A minibinder for a Bacillaceae sensor histidine kinase

A phenylalanine lay on the sheet face of the target, a sensor histidine kinase from Bacillaceae, among aliphatic side chains and many acidic ones. An 81-residue minibinder was varied against this site. All structures and outcomes described here were predicted by computer, and none came from an experiment.

Target sequence: MTQNVADPVVQGMLQGKINQGNELAIDISIHPDSQLNHQYHGIKQEALITGLGNMLENAIESVKHNQEEEKQITIFFTDLGDDVVMEVDDSGPGITEEDATYIFEQGYSTKEKENGGTGLALSRHIVRQAGGEIMLEEGEMGGACFVMIIPKNGGNIDE

Starting binder sequence: MTLKEEVKKAIETGDELEPISLFGDLDSEPRPVIRRNKATGKLETGVFAPISPEAFAALSEEEQDKLLDRIAELIEEAEAQ

This is the structural model for those sequences.
């Protein structure tokens, strides 16, 4: 079940989120083509941990009140190319185009959720410090799909 | 419609053009990235071009044209597998 994740800090965070989802009866699965073959350090690792963790937290918040058969999250990641790419696809209600312009702003909350929008603003900031980006796309399950792209080299030859 | 015109329209409207990831606020060069193609389910080389509609509109016509040429070039290279 666990995919090959060479970075132990990323692996531990990912397993922790999967366990959290299981406690809420959420089916969190890793796409079989996923792989993370390298270890990351410094700002790159911080961005991966913060970005992936917050994308997963938002997906969990999006589906945790759904009917059991509608509590699904699919994670895909790869570092085969020159970038690390991570995607979190959920079966939640999705995000309207109107709300999409606000989800990365500090203080955003769709209702009484305590950390959804605030976490994305900070996460995007940290990911951008690593030279990457977090984006929102329409998910395959009718929900949201958050995508994070981080270059392996931050534009600096010494990594 | 030419590929270059399609790319321009996608940037200006904020629409995705599979396999391209066009959105972002970064001031960085377009580049190839490996992503999962949602329509086919397979890993493919796509193009990451992190420019917003506002940032694109702020470029000169010459800069816009060069950017569109580069993106179209990358798309063609990715499709030539």
């Amino acid at each position: 079940m666990t995919q090959n994740v060479a970075d132990p800090v990323v692996q531990g965070m990912l397993q922790g989120k999967i366990n959290q989802g299981n406690e809420l009866a959420i089916d969190i699965s890793i796409h079989p083509d996923s792989q993370l073959n390298h270890q990351y350090h410094g700002i790159k690792q911080e961005a991966l941990i913060t970005g992936l963790g917050n994308m997963l937290e938002n997906a969990i918040e999006s589906v945790k009140h759904n009917q059991e058969e509608e509590k699904q999250i699919t994670i895909f990641f790869t570092d085969l190319g020159d970038d690390v790419v991570m995607e979190v696809d959920d079966s939640g209600p999705g995000i309207t185009e109107e709300d999409a312009t606000y989800i990365f702003e500090q203080g955003y909350s769709t209702k009484e959720k305590e950390n959804g929008g605030t976490g994305l603003a900070l996460s995007r900031h940290i990911v951008r410090q690593a030279g990457g980006e977090i984006m929102l796309e329409e998910g395959e399950m009718g929900g949201a799909c958050f995508v994070m792209i981080i270059p392996k080299n931050g534009g600096n030859i010494d990594e | 419609m030419t590929l270059k015109e399609e790319v321009k329209k996608a940037i200006e409207t904020g629409d995705e053009l599979e396999p391209i990831s066009l959105f972002g606020d970064l001031d960085s060069e377009p580049r190839p990235v490996i992503r999962r193609n949602k329509a086919t389910g397979k890993l493919e080389t796509g193009v990451f071009a992190p420019i917003s509609p506002e940032a694109f509109a702020a470029l000169s016509e010459e800069e816009q044209d060069k950017l569109l040429d580069r993106i179209a070039e990358l798309i063609e290279e990715a499709e030539a597998q």

The binder's second strand lay across the site, with Arg36 against that phenylalanine, target Phe76. Each trial made substitutions in the best design so far and was compared with it.

Trial 1 made Leu22→Met in the binder's first strand, where leucine had no lasting contact with the target. The variant kept its predicted affinity and was not adopted. Methionine made no stable contact either.

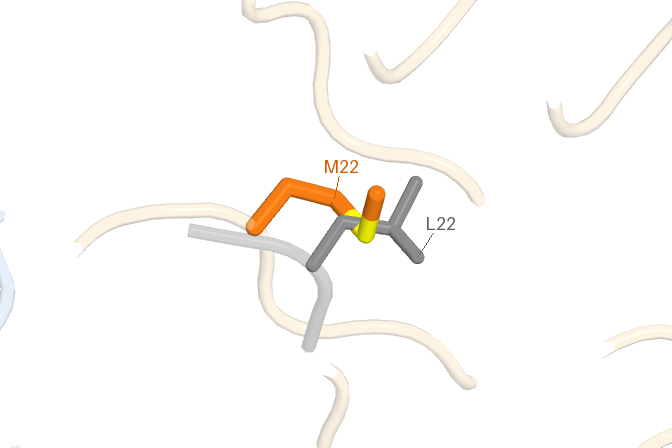
Binder Leu22→Met, with the old side chain gray and the new one orange; target residues, blue in other close-ups, are too distant to appear. Each close-up shows one of several predicted models, with close polar atoms joined by dashes; a bond that most other predictions lack is treated as absent in the text.

Trial 2 made Glu16→Lys in a loop, where the glutamate rested against the like-charged target Glu137. The modelled interface became neither stronger nor weaker, and Glu16 stayed. Lysine hydrogen-bonded to the backbone of target Leu136. Since reversing the charge brought no gain, the repulsion probably cost little.

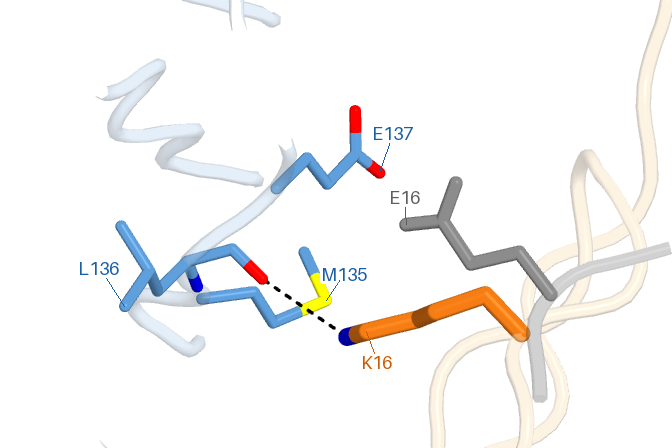
Binder Glu16→Lys beside target Met135, Leu136 and Glu137.

Trial 3 combined Arg36→Lys, Leu43→Ile and Ile75→Val. Arg36 lay against target His31 and Phe76 and formed a salt bridge with Glu140. Leu43, in the third strand, touched target Asp33 and Phe76, while Ile75, in the third helix, made no regular contact. The binder's predicted hold was stronger, and all three were carried forward. Lys36 kept arginine's partners and added a backbone hydrogen bond to target Glu87, and Ile43 also reached target His31. Binder Glu16 gained a hydrogen bond to the backbone of target Glu138, though binder Asp25 lost its salt bridge with target Arg128. The strands may have seated better, but no substitution could be credited alone.

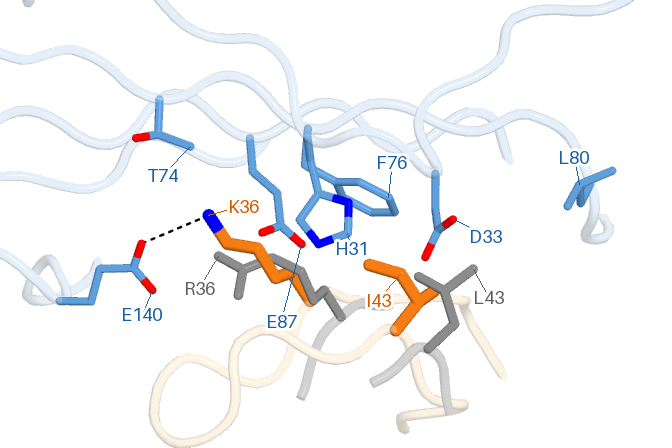
Binder Arg36→Lys and Leu43→Ile among target His31, Asp33, Phe76, Glu87 and Glu140.

Trial 4 paired Glu16→Phe with Arg35→Lys. Glu16 touched target Glu137 and Glu138, while Arg35, in the second strand, bridged target Glu87 and Glu137 and leaned on Val147. The variant lost predicted affinity and was dropped. Phe16 lacked the hydrogen bond, and Lys35 kept only the Glu137 bridge. Either loss could have mattered; lysine's single amine spans two carboxylates less readily than arginine's broad guanidinium.

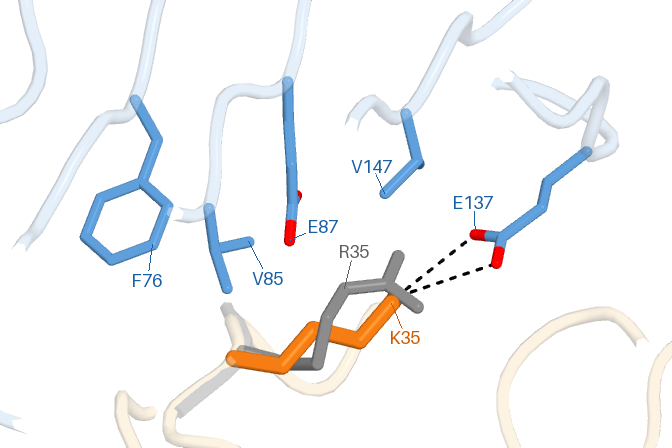
Binder Arg35→Lys with target Glu87, Glu137 and Val147.

Trial 5 made Glu16→Pro, Arg31→Ser and Lys36→Asn. Glu16 bonded to the target's backbone, while Arg31 and Lys36, both in the second strand, paired with target Asp83 and Glu140 respectively. The computed interface became weaker, and the set was discarded. Pro16 lost contact, Ser31 only grazed Asp83, and Asn36 hydrogen-bonded to target His31 but lacked the Glu140 bridge. Removing two positive charges from an acidic site plausibly contributed.

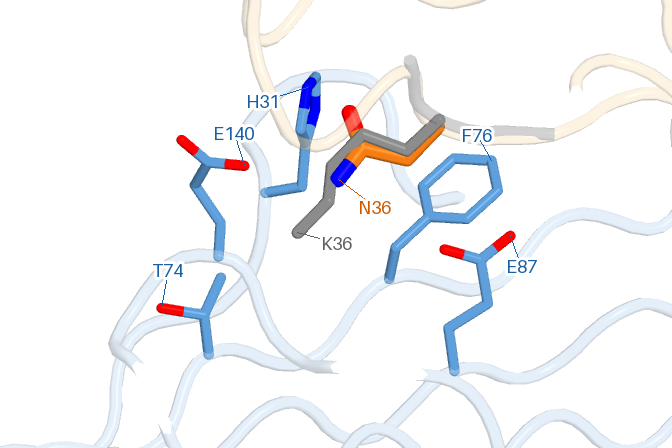
Binder Lys36→Asn with target His31, Phe76, Glu87 and Glu140.

Trial 6 made Phe23→Gly in a loop that only brushed target Glu133 and Met135. The binder's modelled hold was stronger, and Gly23 was kept. Glycine touched the same residues just as lightly, but binder Lys38 gained a hydrogen bond to the backbone of target Glu138. A more flexible loop may have let the binder settle.

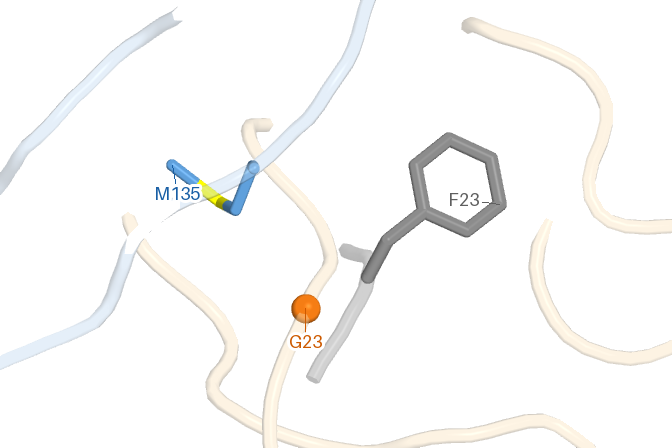
Binder Phe23→Gly near target Met135.

Trial 7 made Glu16→Leu alone, replacing an acid that sat near target Glu137 and Glu138 and bonded to the latter's backbone. The variant lost predicted affinity and was set aside. Leucine still rested on Glu137, but neither it nor binder Lys38 bonded to Glu138. Those hydrogen bonds seemed worth more than relief from charge repulsion.

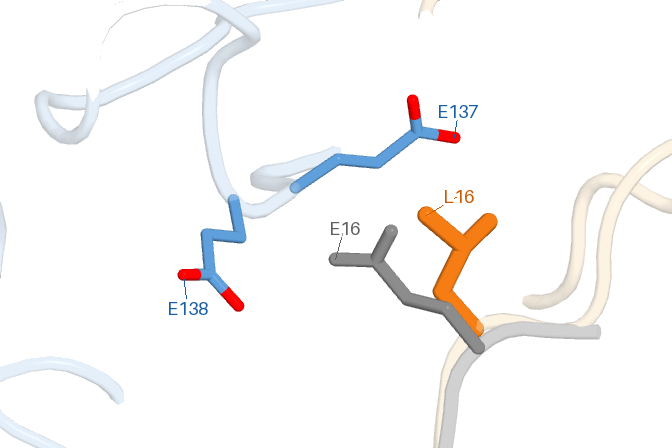
Binder Glu16→Leu beside target Glu137 and Glu138.

Trial 8 combined Glu16→Asn, Arg35→Tyr and Lys36→Arg. The old residues engaged, in turn, the backbone of target Glu138, the Glu87 and Glu137 pair, and His31, Phe76 and Glu140. The predicted interface became far weaker, and none was retained. Asn16 and Tyr35 scarcely reached the target, and Arg36 lacked the backbone bond to Glu87. Losing both salt bridges at position 35 was a likely cause, though not an isolated one.

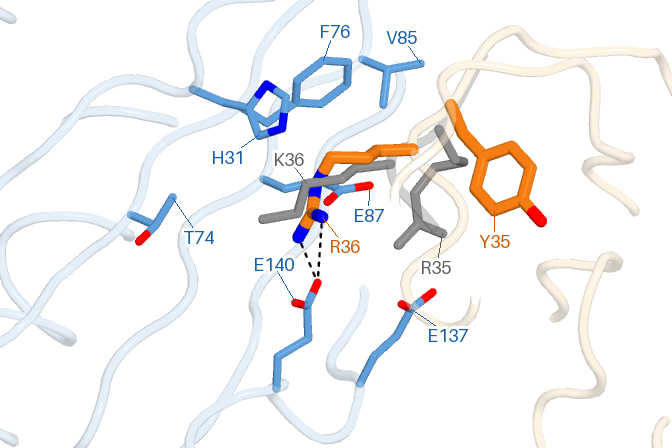
Binder Lys36→Arg and Arg35→Tyr with target His31, Phe76, Glu87, Glu137 and Glu140.

Trial 9 repeated Leu22→Met, with the leucine now just grazing target Met135. The binder's computed hold was stronger, and Met22 was carried forward. Methionine's contact was equally faint, while binder Lys38 came to rest on target Glu140. These contacts did little to explain the difference from trial 1.

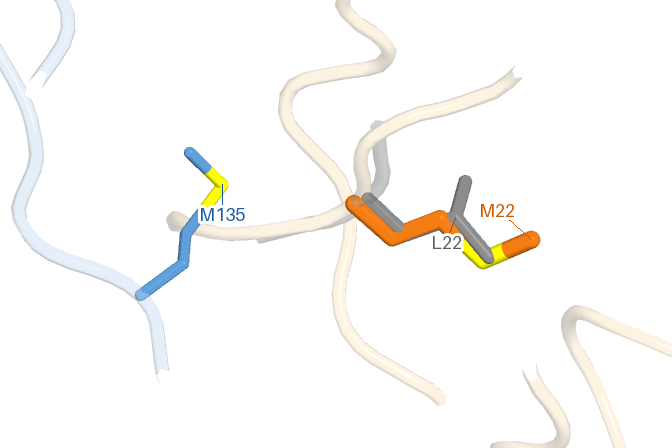
Binder Leu22→Met near target Met135.

Trial 10 made Met22→Lys, Arg31→Lys and Lys38→Glu. Met22 brushed target Met135, and Arg31 paired with target Asp83. Lys38, in a loop, formed a salt bridge with target Glu137 and contacted Glu138, Glu140 and Cys145. The variant lost a great deal of predicted affinity and was rejected. It could not be placed reliably on the target, so its contacts were unknown. An acid among three target glutamates would plausibly have been repelled.

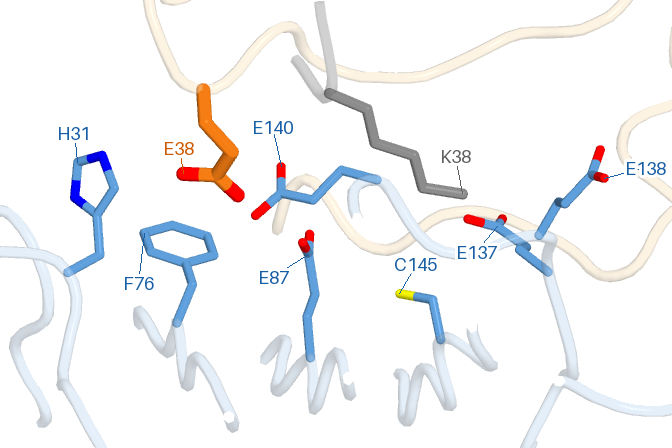
Binder Lys38→Glu, overlaid on the earlier design's pose, with target Glu137, Glu138, Glu140 and Cys145.

Trial 11 made Pro32→Tyr and Arg35→Tyr in the second strand. Pro32 hardly met target Asp83, whereas Arg35 held target Glu87 and Glu137. The modelled interface became far weaker, and both were dropped. No trustworthy bound arrangement emerged. Together with trial 8, this suggested that a neutral ring could not replace Arg35, although Tyr32 may have shared the blame.

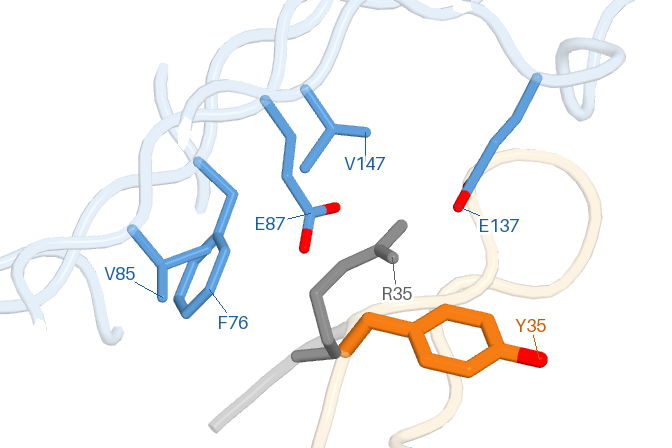
Binder Arg35→Tyr, overlaid on the earlier design's pose, with target Phe76, Glu87, Glu137 and Val147.

Trial 12 made Phe48→Tyr in the third strand, where the ring lay on target Met135 and Ile149. The binder's predicted hold was essentially unchanged, and Phe48 stayed. Tyrosine covered the same hydrophobic pair, so either ring apparently sufficed.

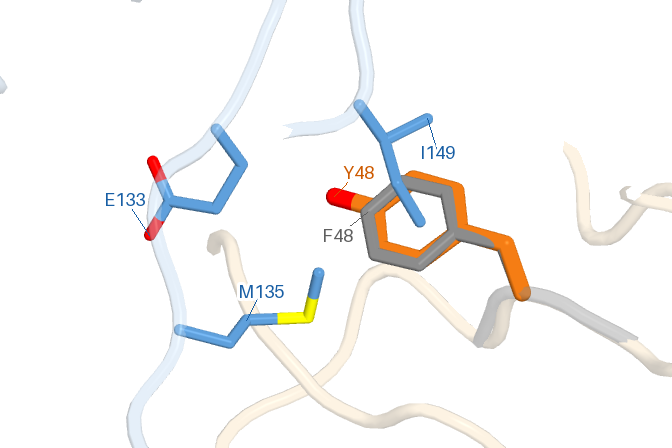
Binder Phe48→Tyr with target Glu133, Met135 and Ile149.

Trial 13 combined Glu16→Asn, Ser21→Met and Ile43→Leu. Glu16 touched target Glu137 and Glu138, first-strand Ser21 touched target Met135, and Ile43 touched target His31, Asp33 and Phe76. The variant lost computed affinity and was not kept. Met21 additionally reached target Ile149, but Asn16 lost contact and Leu43 no longer met His31. Binder Arg35 also lost its packing, and binder Lys36 its backbone bond. These losses probably outweighed the added hydrophobic contact.

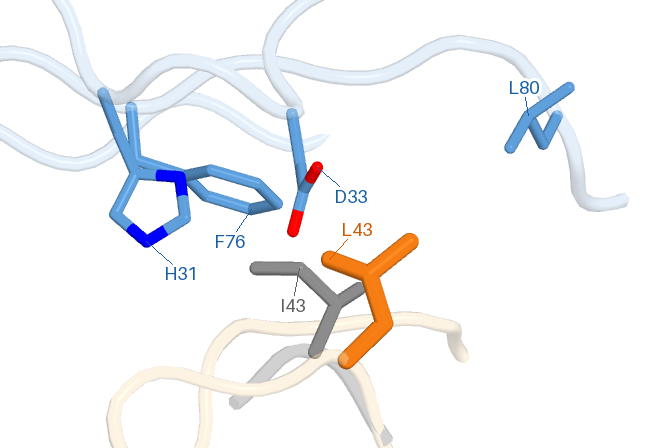
Binder Ile43→Leu with target His31, Asp33, Phe76 and Leu80.

Trial 14 made Lys8→Arg in the first helix, where lysine had no persistent target contact. The predicted interface became neither stronger nor weaker, and Lys8 remained. Arginine kept the charge and also stayed out of the interface, which likely explained the result.

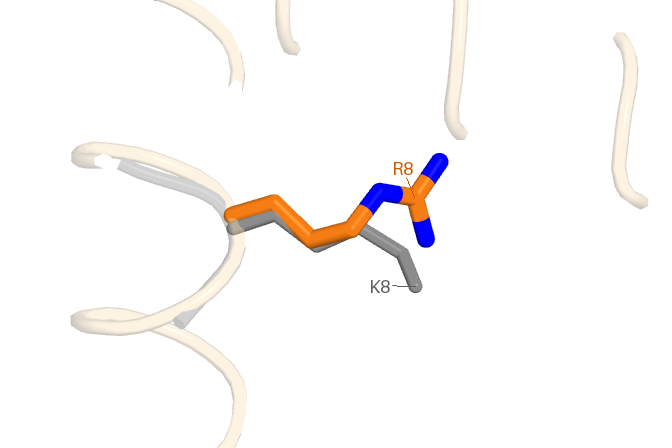
Binder Lys8→Arg, with no target residue near enough to show.

Trial 15 made Pro19→Gly and Ile51→Val, at loop positions that did not consistently touch the target. The binder's modelled hold was stronger, and both were adopted. Neither new residue engaged the target, so the contacts left the gain unexplained.

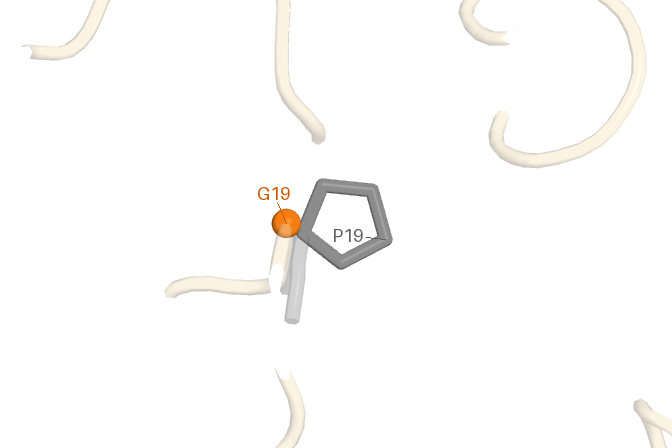
Binder Pro19→Gly, with no target residue in range.

Trial 16 made Glu16→Asp, shortening the acid that lay against target Glu137 and Glu138. The variant kept about the same predicted affinity, and Glu16 stayed. Aspartate preserved the hydrogen bond to the Glu138 backbone, although binder Lys38 lost its own. Like lysine earlier, it may have been tolerated because it could bond to this stretch of target backbone.

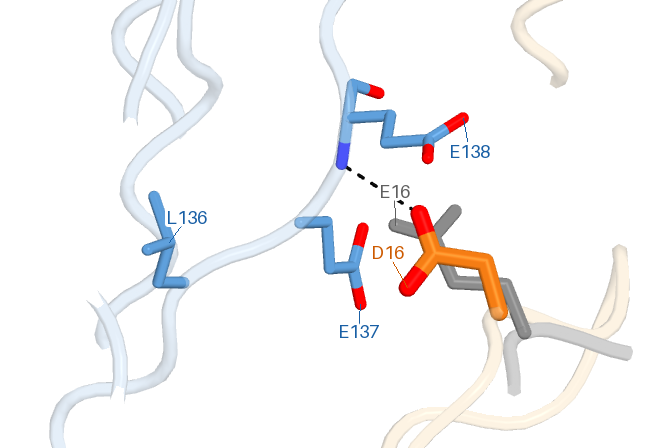
Binder Glu16→Asp beside target Leu136, Glu137 and Glu138.

The best design overall came from trial 15 and was predicted to bind far better than the start. It carried Pro19→Gly, Leu22→Met, Phe23→Gly, Arg36→Lys, Leu43→Ile, Ile51→Val and Ile75→Val.

Final binder sequence: MTLKEEVKKAIETGDELEGISMGGDLDSEPRPVIRKNKATGKIETGVFAPVSPEAFAALSEEEQDKLLDRIAELVEEAEAQ

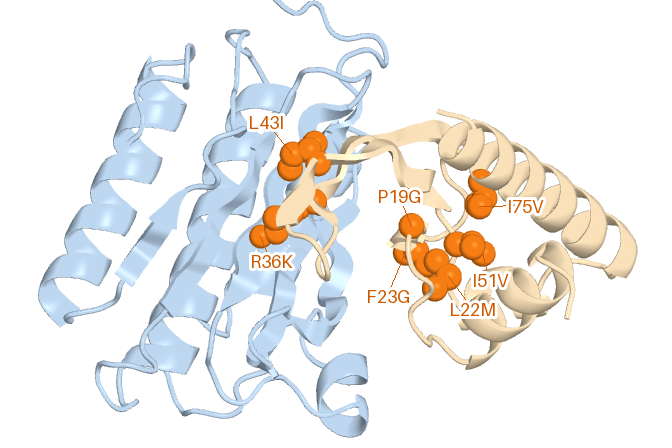
The whole final complex, with the target pale blue, the binder pale orange and the side chains changed from the start as orange spheres.

The predictions favored a binder that met this acidic sheet with a row of positive side chains: Arg31 at target Asp83, Arg35 between target Glu87 and Glu137, Lys36 at target Glu140, and Lys38 at target Glu137. They also favored hydrophobic packing alongside, with Ile43 joining Lys36 over target His31 and Phe76, and a phenylalanine or tyrosine at binder position 48 over target Met135 and Ile149. Binder position 16 fared best with a side chain that hydrogen-bonded to the target's backbone, even an acidic one. At the margin, binder Gly23 helped, and so did Met22 in the later background.

The changes to avoid were a nonpolar residue at position 16 and, judging only from combined substitutions, replacing Arg35 or removing charge from the basic row. The largest predicted losses came in variants with tyrosine at position 35 or glutamate at position 38.